Antibody Fv substitutions against a Roseburia acylphosphatase

Target, acylphosphatase from Roseburia: MEIRQHLNVYGRVQGVGFRYRAKRMADALELTGTVRNMEDGSVELEVQGDDRLIEEYIDRLCHSSYIFVSRIERCDREPVSEQDFRILDYY

Starting Fv: VH: QVQLVQSGAEVKKPGASVKVSCKASGYTFTFYNINWVRQAPGQGLEWMGWINPEDGDTNYAQKVQGRVTMTADTSTSTAYMDLRSLRSDDTAVYYCAREGRDRSPTVIVLSWVWGQGTTVTVSS VL: DIVMTQTPLSLSVTPGQPASISCKSSQSLLYNDGNTFLYWYLQKPGQPPQLLIYEASYRLSGVPDRFSGSGSGTDFTLKISRVEAEDVGIYYCMQIFDRRYTFGQGTKVEIK

The predicted pose of the binder on its target:
């Protein structure tokens, strides 16, 4: 089922290549959305696609040698018409 | 369902080695680190280290550095902990635990899934 | 490695009375984003540890509201407002700073 989730990602997640990993994994799973760094040191992520692939995406996203995700806060969003996954340069 | 099934109890003499296995099922084995934690009789939990099954990277607690080797076999989804030069104070229950996430509709947080434990007794 | 020190190591509590457990770390667990890498676990008799409190003060879903965590930096407290029979076991604080985990010594809570 196609869904969209808004994620606030906490931990050691800025300055460690997280946004590039987020885009690369999303592209590989054919998910769309956005990712950006937030002023408080967290990362904001919106991801859209098949609900099972989003759960797999989250699992893989959190598993890295440099990145440490301690907590994700999430909520549902209405799906939008969207063709890619983009890195946003500001919060 | 996620399961970690450990090998059976071991009795060893000082100076020997022990290798405890941890067979994982119900998830993609390479997506999560496996931690090893031990608990001596009447004592608290002591973290020994973790292994990343994806690339074999490890991180060991200082107290066991140099005596422990952690490995993972992705073809059988099994993690191993090999502790060498055993001493009587290595007598403990040894747990494997998968790094995992406790999921709710609004929050995902670090939460481990634990194996049943393996008793290792070191005595002369 | 970061040393976690719990006090007391044992508590004997009258049912319905409060309990308080202290955990001190050898260095700050506060991260730049304001989160604190401190967790509280309960190991009930014959069971593996179960998570109660994450990031010092947040209750995991399904954990009774009689459990509360507080503290920041190096000093942390777990409180049980009214101890029940099912709360017996060993309580551990655990830090996850630098992905080198350490546990406190544990605090055994029992009913007298």
């Amino acid at each position: 089922m196609e869904i969209r989730q808004h994620l606030n990602v906490y931990g050691r997640v800025q300055g460690v290549g997280f946004r590039y990993r987020a885009k690369r994994m999303a592209d590989a799973l054919e998910l769309t959305g956005t990712v950006r760094n937030m002023e408080d040191g967290s990362v904001e992520l919106e991801v859209q696609g098949d609900d099972r692939l989003i759960e797999e995406y989250i699992d893989r996203l959190c598993h890295s040698s440099y990145i440490f995700v301690s907590r994700i806060e999430r909520c549902d969003r209405e799906p939008v018409s969207e063709q890619d996954f983009r890195i946003l340069d500001y919060y | 369902q996620v399961q970690l099934v450990q090998s059976g109890a071991e009795v060893k003499k000082p100076g020997a080695s022990v290798k405890v296995s941890c067979k994982a099922s119900g998830y993609t084995f390479t997506f999560y680190n496996i931690n090893w934690v031990r608990q001596a009789p009447g004592q608290g939990l002591e973290w020994m280290g973790w292994i990343n099954p994806e690339d074999g990277d490890t991180n060991y607690a200082q107290k066991v550095q140099g005596r422990v080797t952690m490995t993972a076999d992705t073809s059988t989804s099994t993690a191993y902990m090999d502790l060498r030069s055993l001493r009587s104070d290595d007598t403990a229950v040894y747990y494997c635990a998968r790094e995992g996430r406790d999921r709710s509709p609004t929050v995902i947080v670090l939460s481990w899934v634990w194996g049943q434990g393996t008793t290792v007794t070191v005595s002369s | 490695d970061i040393v976690m020190t719990q006090t007391p190591l044992s508590l004997s509590v009258t049912p319905g009375q409060p309990a308080s457990i202290s955990c001190k770390s050898s260095q700050s667990l506060l991260y730049n984003d304001g989160n604190t890498f401190l967790y509280w676990y309960l190991q009930k008799p014959g069971q593996p540890p179960q998570l109660l409190i994450y990031e010092a003060s947040y209750r995991l879903s399904g954990v009774p509201d009689r459990f509360s965590g507080s503290g920041s930096g190096t000093d942390f407290t777990l409180k049980i407002s009214r101890v029940e029979a099912e709360d017996v076991g060993i309580y551990y604080c655990m830090q996850i700073f630098d992905r080198r985990y350490t546990f406190g010594q544990g605090t055994k809570v029992e009913i007298k």

On the target, the heavy chain meets the helical stretch around D59, the following loop at H63 and the strand from V69 to R74. The light chain covers target R12, S65, F68, S70 and R71. Numbering runs sequentially along each chain. All structures, and all judgments of whether binding rises, falls or holds, are computed rather than measured.

Mutant 1. Heavy-chain R101K shortens a CDR-H3 arginine that hydrogen-bonds to the backbone of target V69. In this variant, predicted recognition of the target is far poorer, and the starting design remains the running best. No reliable binding arrangement emerges. Lysine keeps the charge, so arginine's reach and hydrogen-bonding geometry probably matter.

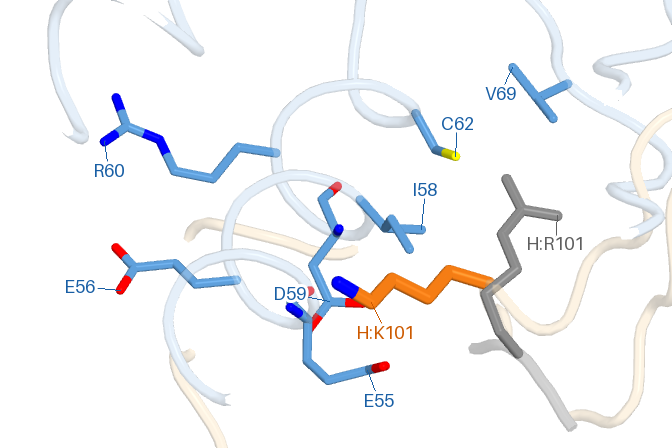
Heavy-chain R101K, overlaid on the earlier pose near target D59, C62 and V69, with the old side chain gray, the new one orange and target residues blue. Only one of the repeated predictions is pictured each time, with dashes for its possible hydrogen bonds; the text follows the consensus of the predictions, so the two can differ.

Mutant 2. Heavy-chain P105S in CDR-H3 accompanies light-chain D33N in CDR-L1. The proline grazes target R74, and the aspartate grazes target G11, D40 and G41. Status of the pair: predicted affinity retained from the running best, which stays. The serine remains marginal, while the asparagine settles against target G41. Neither original side chain seems essential.

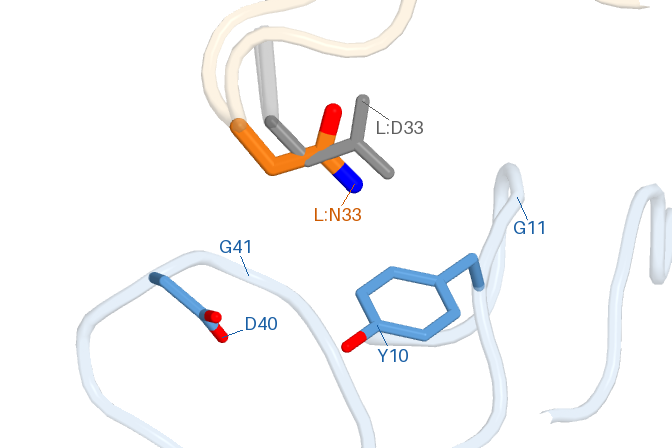
Light-chain D33N with target Y10, G11, D40 and G41.

Mutant 3. Heavy-chain L110I alters a CDR-H3 residue that brushes target S70. Light-chain E55I removes a CDR-L2 glutamate that hydrogen-bonds to that serine and forms a salt bridge with target R71. When both are introduced, the modelled complex is far weaker, and they are dropped. The Fv has no dependable pose. Losing the polar contacts is a plausible cause, but this mutant cannot separate the substitutions.

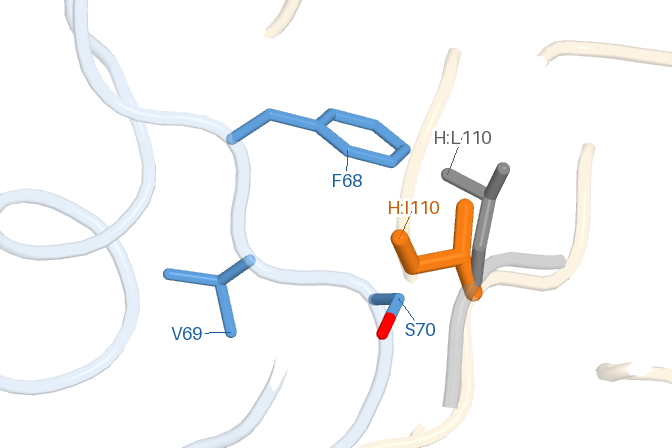
Heavy-chain L110I, overlaid on the earlier pose beside target F68, V69 and S70.

Mutant 4. Heavy-chain Y32L replaces a CDR-H1 tyrosine hydrogen-bonded to target D59. Once it is introduced, the Fv is expected to bind neither more tightly nor more weakly, so the tyrosine stays. Leucine only skims target H63, suggesting that the lost hydrogen bond is dispensable.

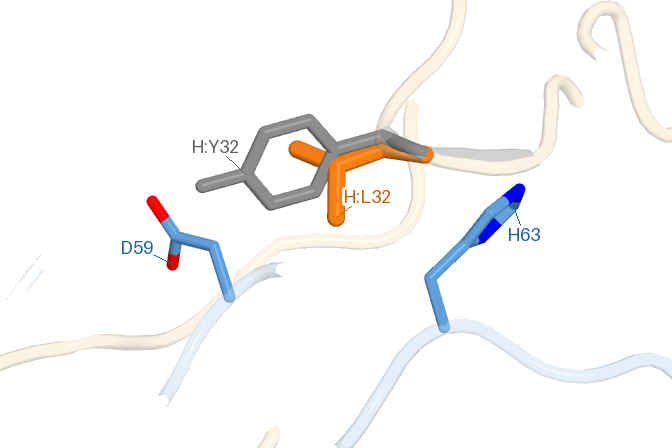
Heavy-chain Y32L with target D59 and H63.

Mutant 5. Light-chain E55K reverses the charge on the glutamate that engages target S70 and R71. In this variant, computed recognition is far poorer, and the glutamate is kept. The model finds no convincing placement. Lysine would face a like charge at target R71, and together with mutant 3 this suggests that the position needs an acid.

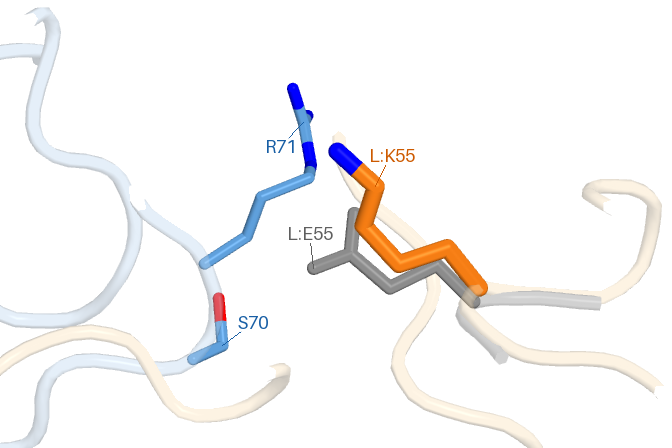
Light-chain E55K, overlaid on the earlier pose beside target S70 and R71.

Mutant 6. Light-chain F37M and Y39T remove two CDR-L1 rings, the first resting on target F68 and the second just reaching target S70. Status of the pair: predicted affinity retained, with no change to the running best. Methionine lies against target S70, threonine makes no lasting contact, and light-chain D33 picks up target Y10. The new packing may offset what is lost.

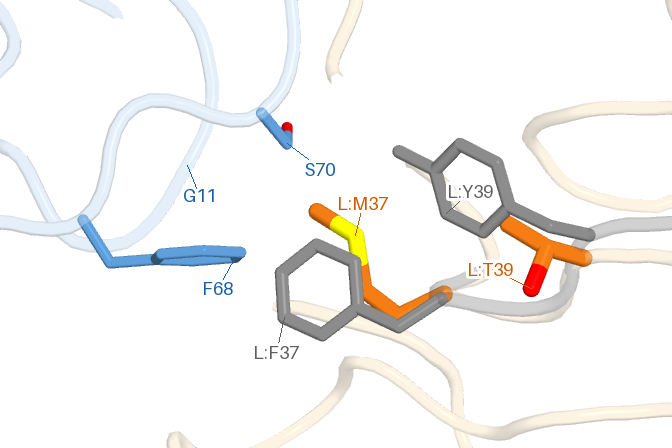
Light-chain F37M and Y39T with target G11, F68 and S70.

Mutant 7. Light-chain G34R adds a long side chain at a CDR-L1 position with no stable target contact. When it is introduced, the predicted complex is tighter, and this becomes the running best. Arginine lies against target D40 and hydrogen-bonds to its backbone, while light-chain F37 gains target G11. The benefit likely comes from reaching a loop that glycine cannot.

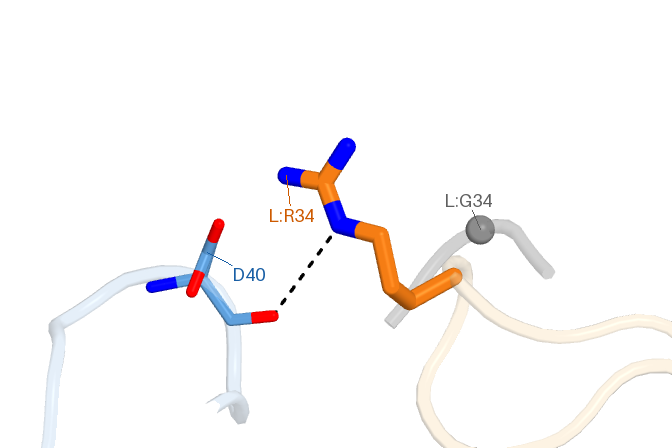
Light-chain G34R with target D40.

Mutant 8. Heavy-chain F31Y adds a hydroxyl to a CDR-H1 ring that sits on target E56 and R60, with its backbone hydrogen-bonded to target H63. Once it is introduced, the Fv is computed to bind about as well, and it is not adopted. Tyrosine keeps those contacts and adds a hydrogen bond to target E56, which may merely replace a bond to water.

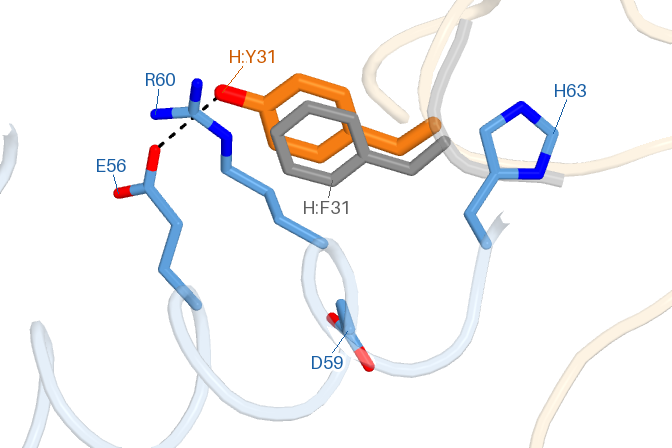
Heavy-chain F31Y with target E56, D59, R60 and H63.

Mutant 9. Heavy-chain N33F in CDR-H1 is combined with heavy-chain P105S. The asparagine rests against target H63, and the proline grazes target R74. In this variant, predicted recognition is better, and both are carried forward. Phenylalanine spreads across target H63, S64 and S65, and heavy-chain E54 gains a hydrogen bond to that histidine. The serine stays peripheral, and packing is lost at target D59 and F68. Broader coverage of the loop could explain the gain, but neither substitution is tested alone.

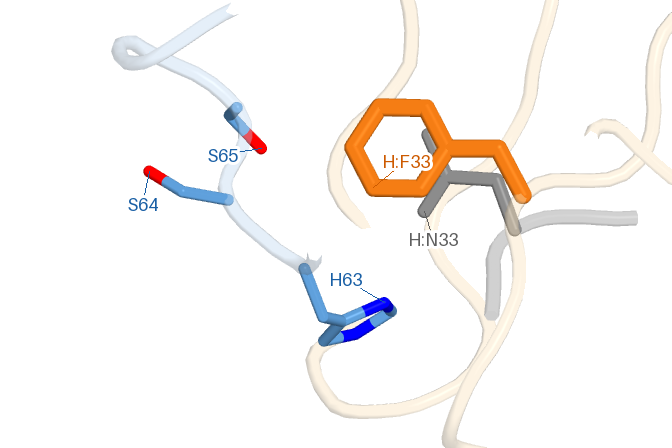
Heavy-chain N33F with target H63, S64 and S65.

Mutant 10. Light-chain R34Y replaces the arginine, which now contacts target Y10 and forms a salt bridge with target D40. Status of R34Y: expected affinity retained from the running best, which keeps arginine. Tyrosine still leans on target D40, so reaching that residue appears more important than pairing with its charge.

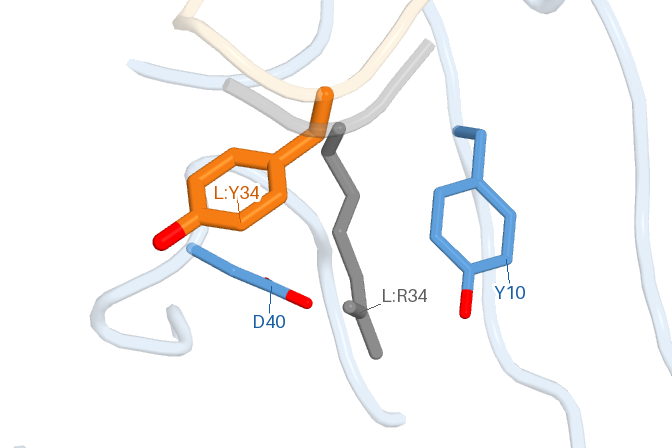
Light-chain R34Y with target Y10 and D40.

Mutant 11. Heavy-chain R103N removes a CDR-H3 arginine that forms salt bridges with target E55 and D59, though it lies near the like-charged target R74. When it is introduced, the modelled complex is weaker, and it is set aside. Asparagine makes no lasting contact. Heavy-chain R101 takes over the acids but gives up target C62 and V69, suggesting that one arginine cannot serve both patches.

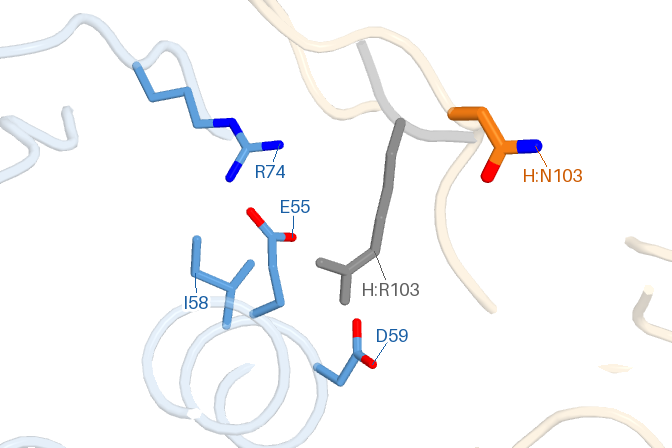
Heavy-chain R103N with target E55, I58, D59 and R74.

Mutant 12. Heavy-chain S104N changes a CDR-H3 residue whose backbone hydrogen-bonds to target R74. Light-chain R99Y changes a CDR-L3 arginine that rests on target F68 and hydrogen-bonds to the backbone of target S64. Once both are introduced, the Fv is predicted to be a weaker binder, and neither is kept. Asparagine preserves the backbone bond. Tyrosine contacts target R12, S65 and Y66 instead, and light-chain R34 loses its salt bridge. The rearrangement may be costly, but neither substitution can be singled out.

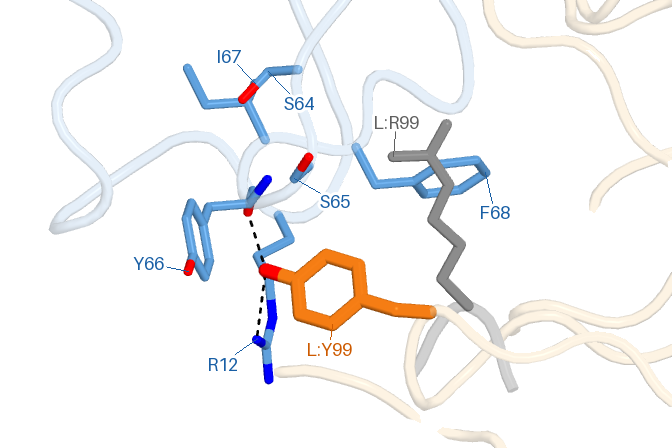
Light-chain R99Y with target R12, S64, S65, Y66 and F68.

Mutant 13. Heavy-chain T106W enlarges a CDR-H3 residue that pairs backbone to backbone with target R74. In this variant, computed recognition is poorer, so threonine stays. The hydrogen bond survives, and the contacts do not explain the decline. Threonine's β-branching may better support a strand-like shape.

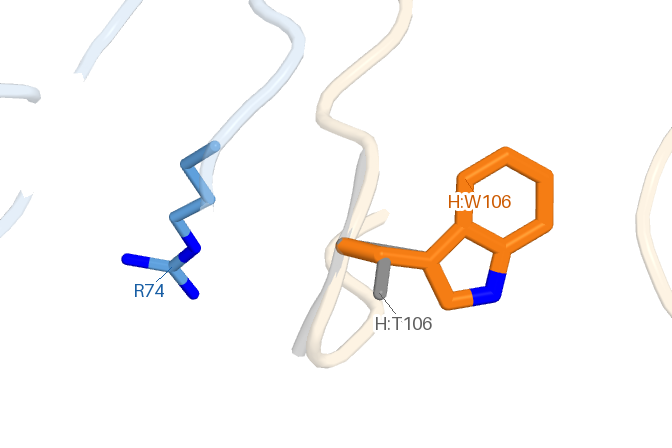
Heavy-chain T106W with target R74.

Mutant 14. Light-chain N35D puts a charge on a CDR-L1 residue that lies against target Y10. Status of N35D: predicted affinity retained, leaving the running best in place. Aspartate hydrogen-bonds to the backbone of target G11 and forms a salt bridge with target R71, while light-chain F37 loses its contact with that glycine. These changes may cancel.

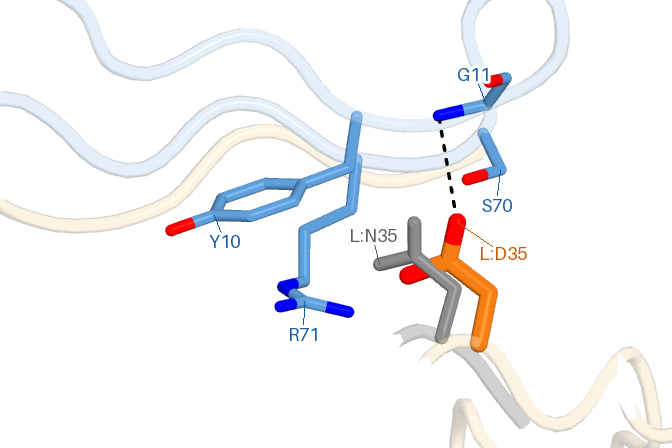
Light-chain N35D with target Y10, G11, S70 and R71.

Mutant 15. Heavy-chain R101S truncates the arginine that rests on target C62 and hydrogen-bonds to the backbone of target V69. When it is introduced, the predicted complex is weaker, and it is not taken forward. Serine has no stable contact, and light-chain E55 loses its hydrogen bond to target S70. As with lysine, the loss of arginine's long hydrogen-bonding arm is the likely cause.

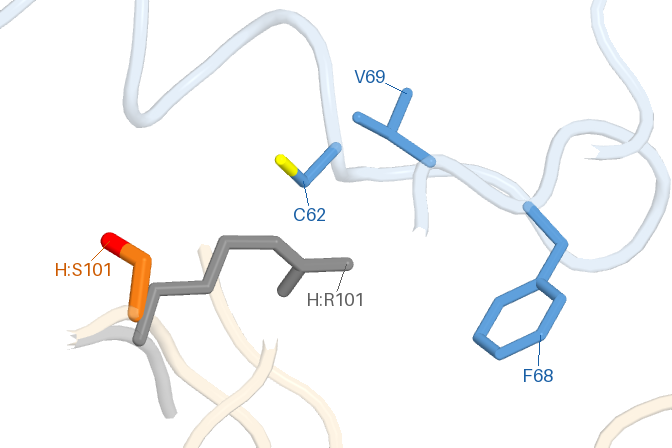
Heavy-chain R101S with target C62, F68 and V69.

Mutant 16. Light-chain Y54L replaces a framework tyrosine that by now only brushes target R71. Once it is introduced, the Fv is modelled as a tighter binder and becomes the running best. Leucine packs against that arginine, perhaps fitting its aliphatic stem better than a ring does. CDR-L1 also shifts: light-chain Y31 hydrogen-bonds to the backbone of target Q14, and light-chain R34 trades its salt bridge for a hydrogen bond to the backbone of target E39.

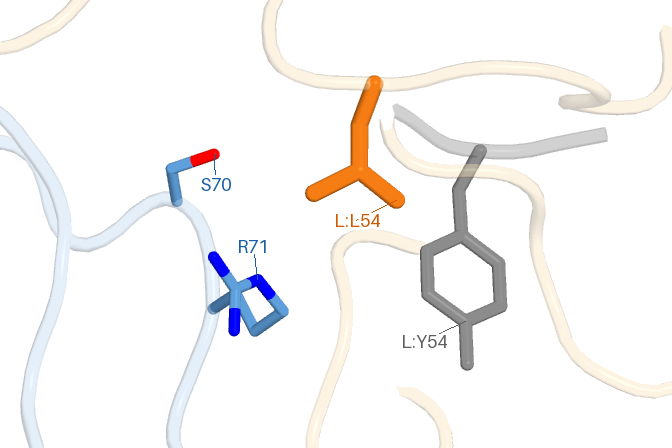
Light-chain Y54L with target S70 and R71.

Mutant 17. Light-chain F37Y adds a hydroxyl to the ring lying on target G11 and R12. In this variant, predicted recognition is far poorer, and phenylalanine stays. Tyrosine hydrogen-bonds to the backbones of both residues and contacts target F68, but the bond from the light-chain F97 backbone to target R12 disappears, as does that from heavy-chain R103 to the target E55 backbone. Since methionine is tolerated in mutant 6, the hydroxyl may be the problem, though the contacts hardly explain so large a drop.

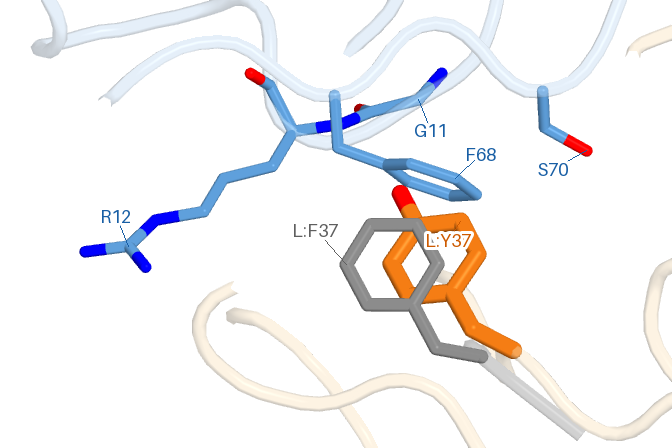
Light-chain F37Y with target G11, R12, F68 and S70.

Mutant 18. Light-chain L54I moves the branch point of the leucine resting on target R71. Status of L54I: computed affinity retained from the running best, which keeps leucine. Isoleucine makes the same contact, so either aliphatic shape seems to fit.

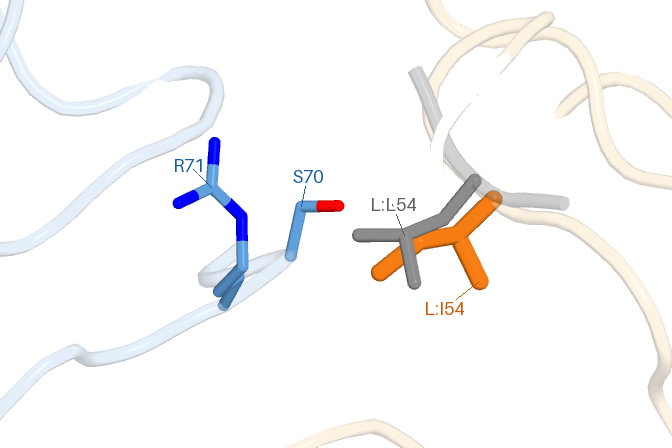
Light-chain L54I with target S70 and R71.

The overall best is mutant 16, carrying heavy-chain N33F and P105S with light-chain G34R and Y54L. It is predicted to bind far better than the starting Fv, with a confidently modelled interface.

Final Fv: VH: QVQLVQSGAEVKKPGASVKVSCKASGYTFTFYFINWVRQAPGQGLEWMGWINPEDGDTNYAQKVQGRVTMTADTSTSTAYMDLRSLRSDDTAVYYCAREGRDRSSTVIVLSWVWGQGTTVTVSS VL: DIVMTQTPLSLSVTPGQPASISCKSSQSLLYNDRNTFLYWYLQKPGQPPQLLILEASYRLSGVPDRFSGSGSGTDFTLKISRVEAEDVGIYYCMQIFDRRYTFGQGTKVEIK

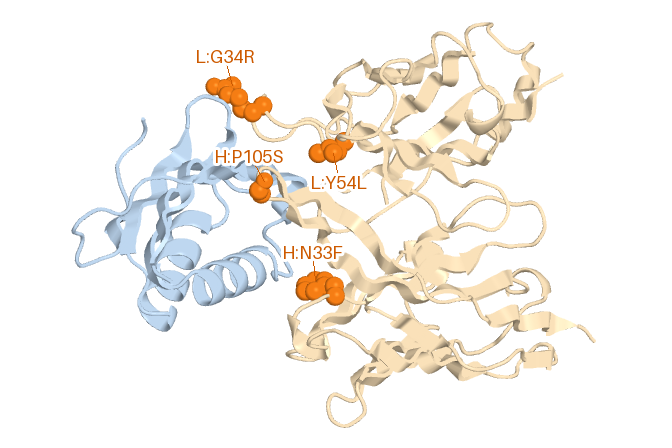
The final complex, with the target pale blue, the Fv pale orange and side chains that differ from the start as orange spheres.

Against this target, the predictions favor arginine at heavy-chain 101, reaching target C62 and V69, and at heavy-chain 103, pairing with target E55 and D59. Heavy-chain T106 and I108 bond backbone to backbone with target R74 and I72. At target S70 and R71, the models favor glutamate at light-chain 55 beside leucine or isoleucine at light-chain 54. They also favor arginine or tyrosine at light-chain 34 to reach target D40, and a nonpolar residue at light-chain 37. Phenylalanine at heavy-chain 33 covers target H63 to S65, although its predicted benefit is seen only with heavy-chain P105S.

The predictions disfavor replacing either CDR-H3 anchor arginine, losing the acid at light-chain 55, tryptophan at heavy-chain 106, tyrosine at light-chain 37, and heavy-chain S104N combined with light-chain R99Y. An added hydrogen bond or salt bridge does not by itself promise better predicted binding, particularly when existing contacts give way.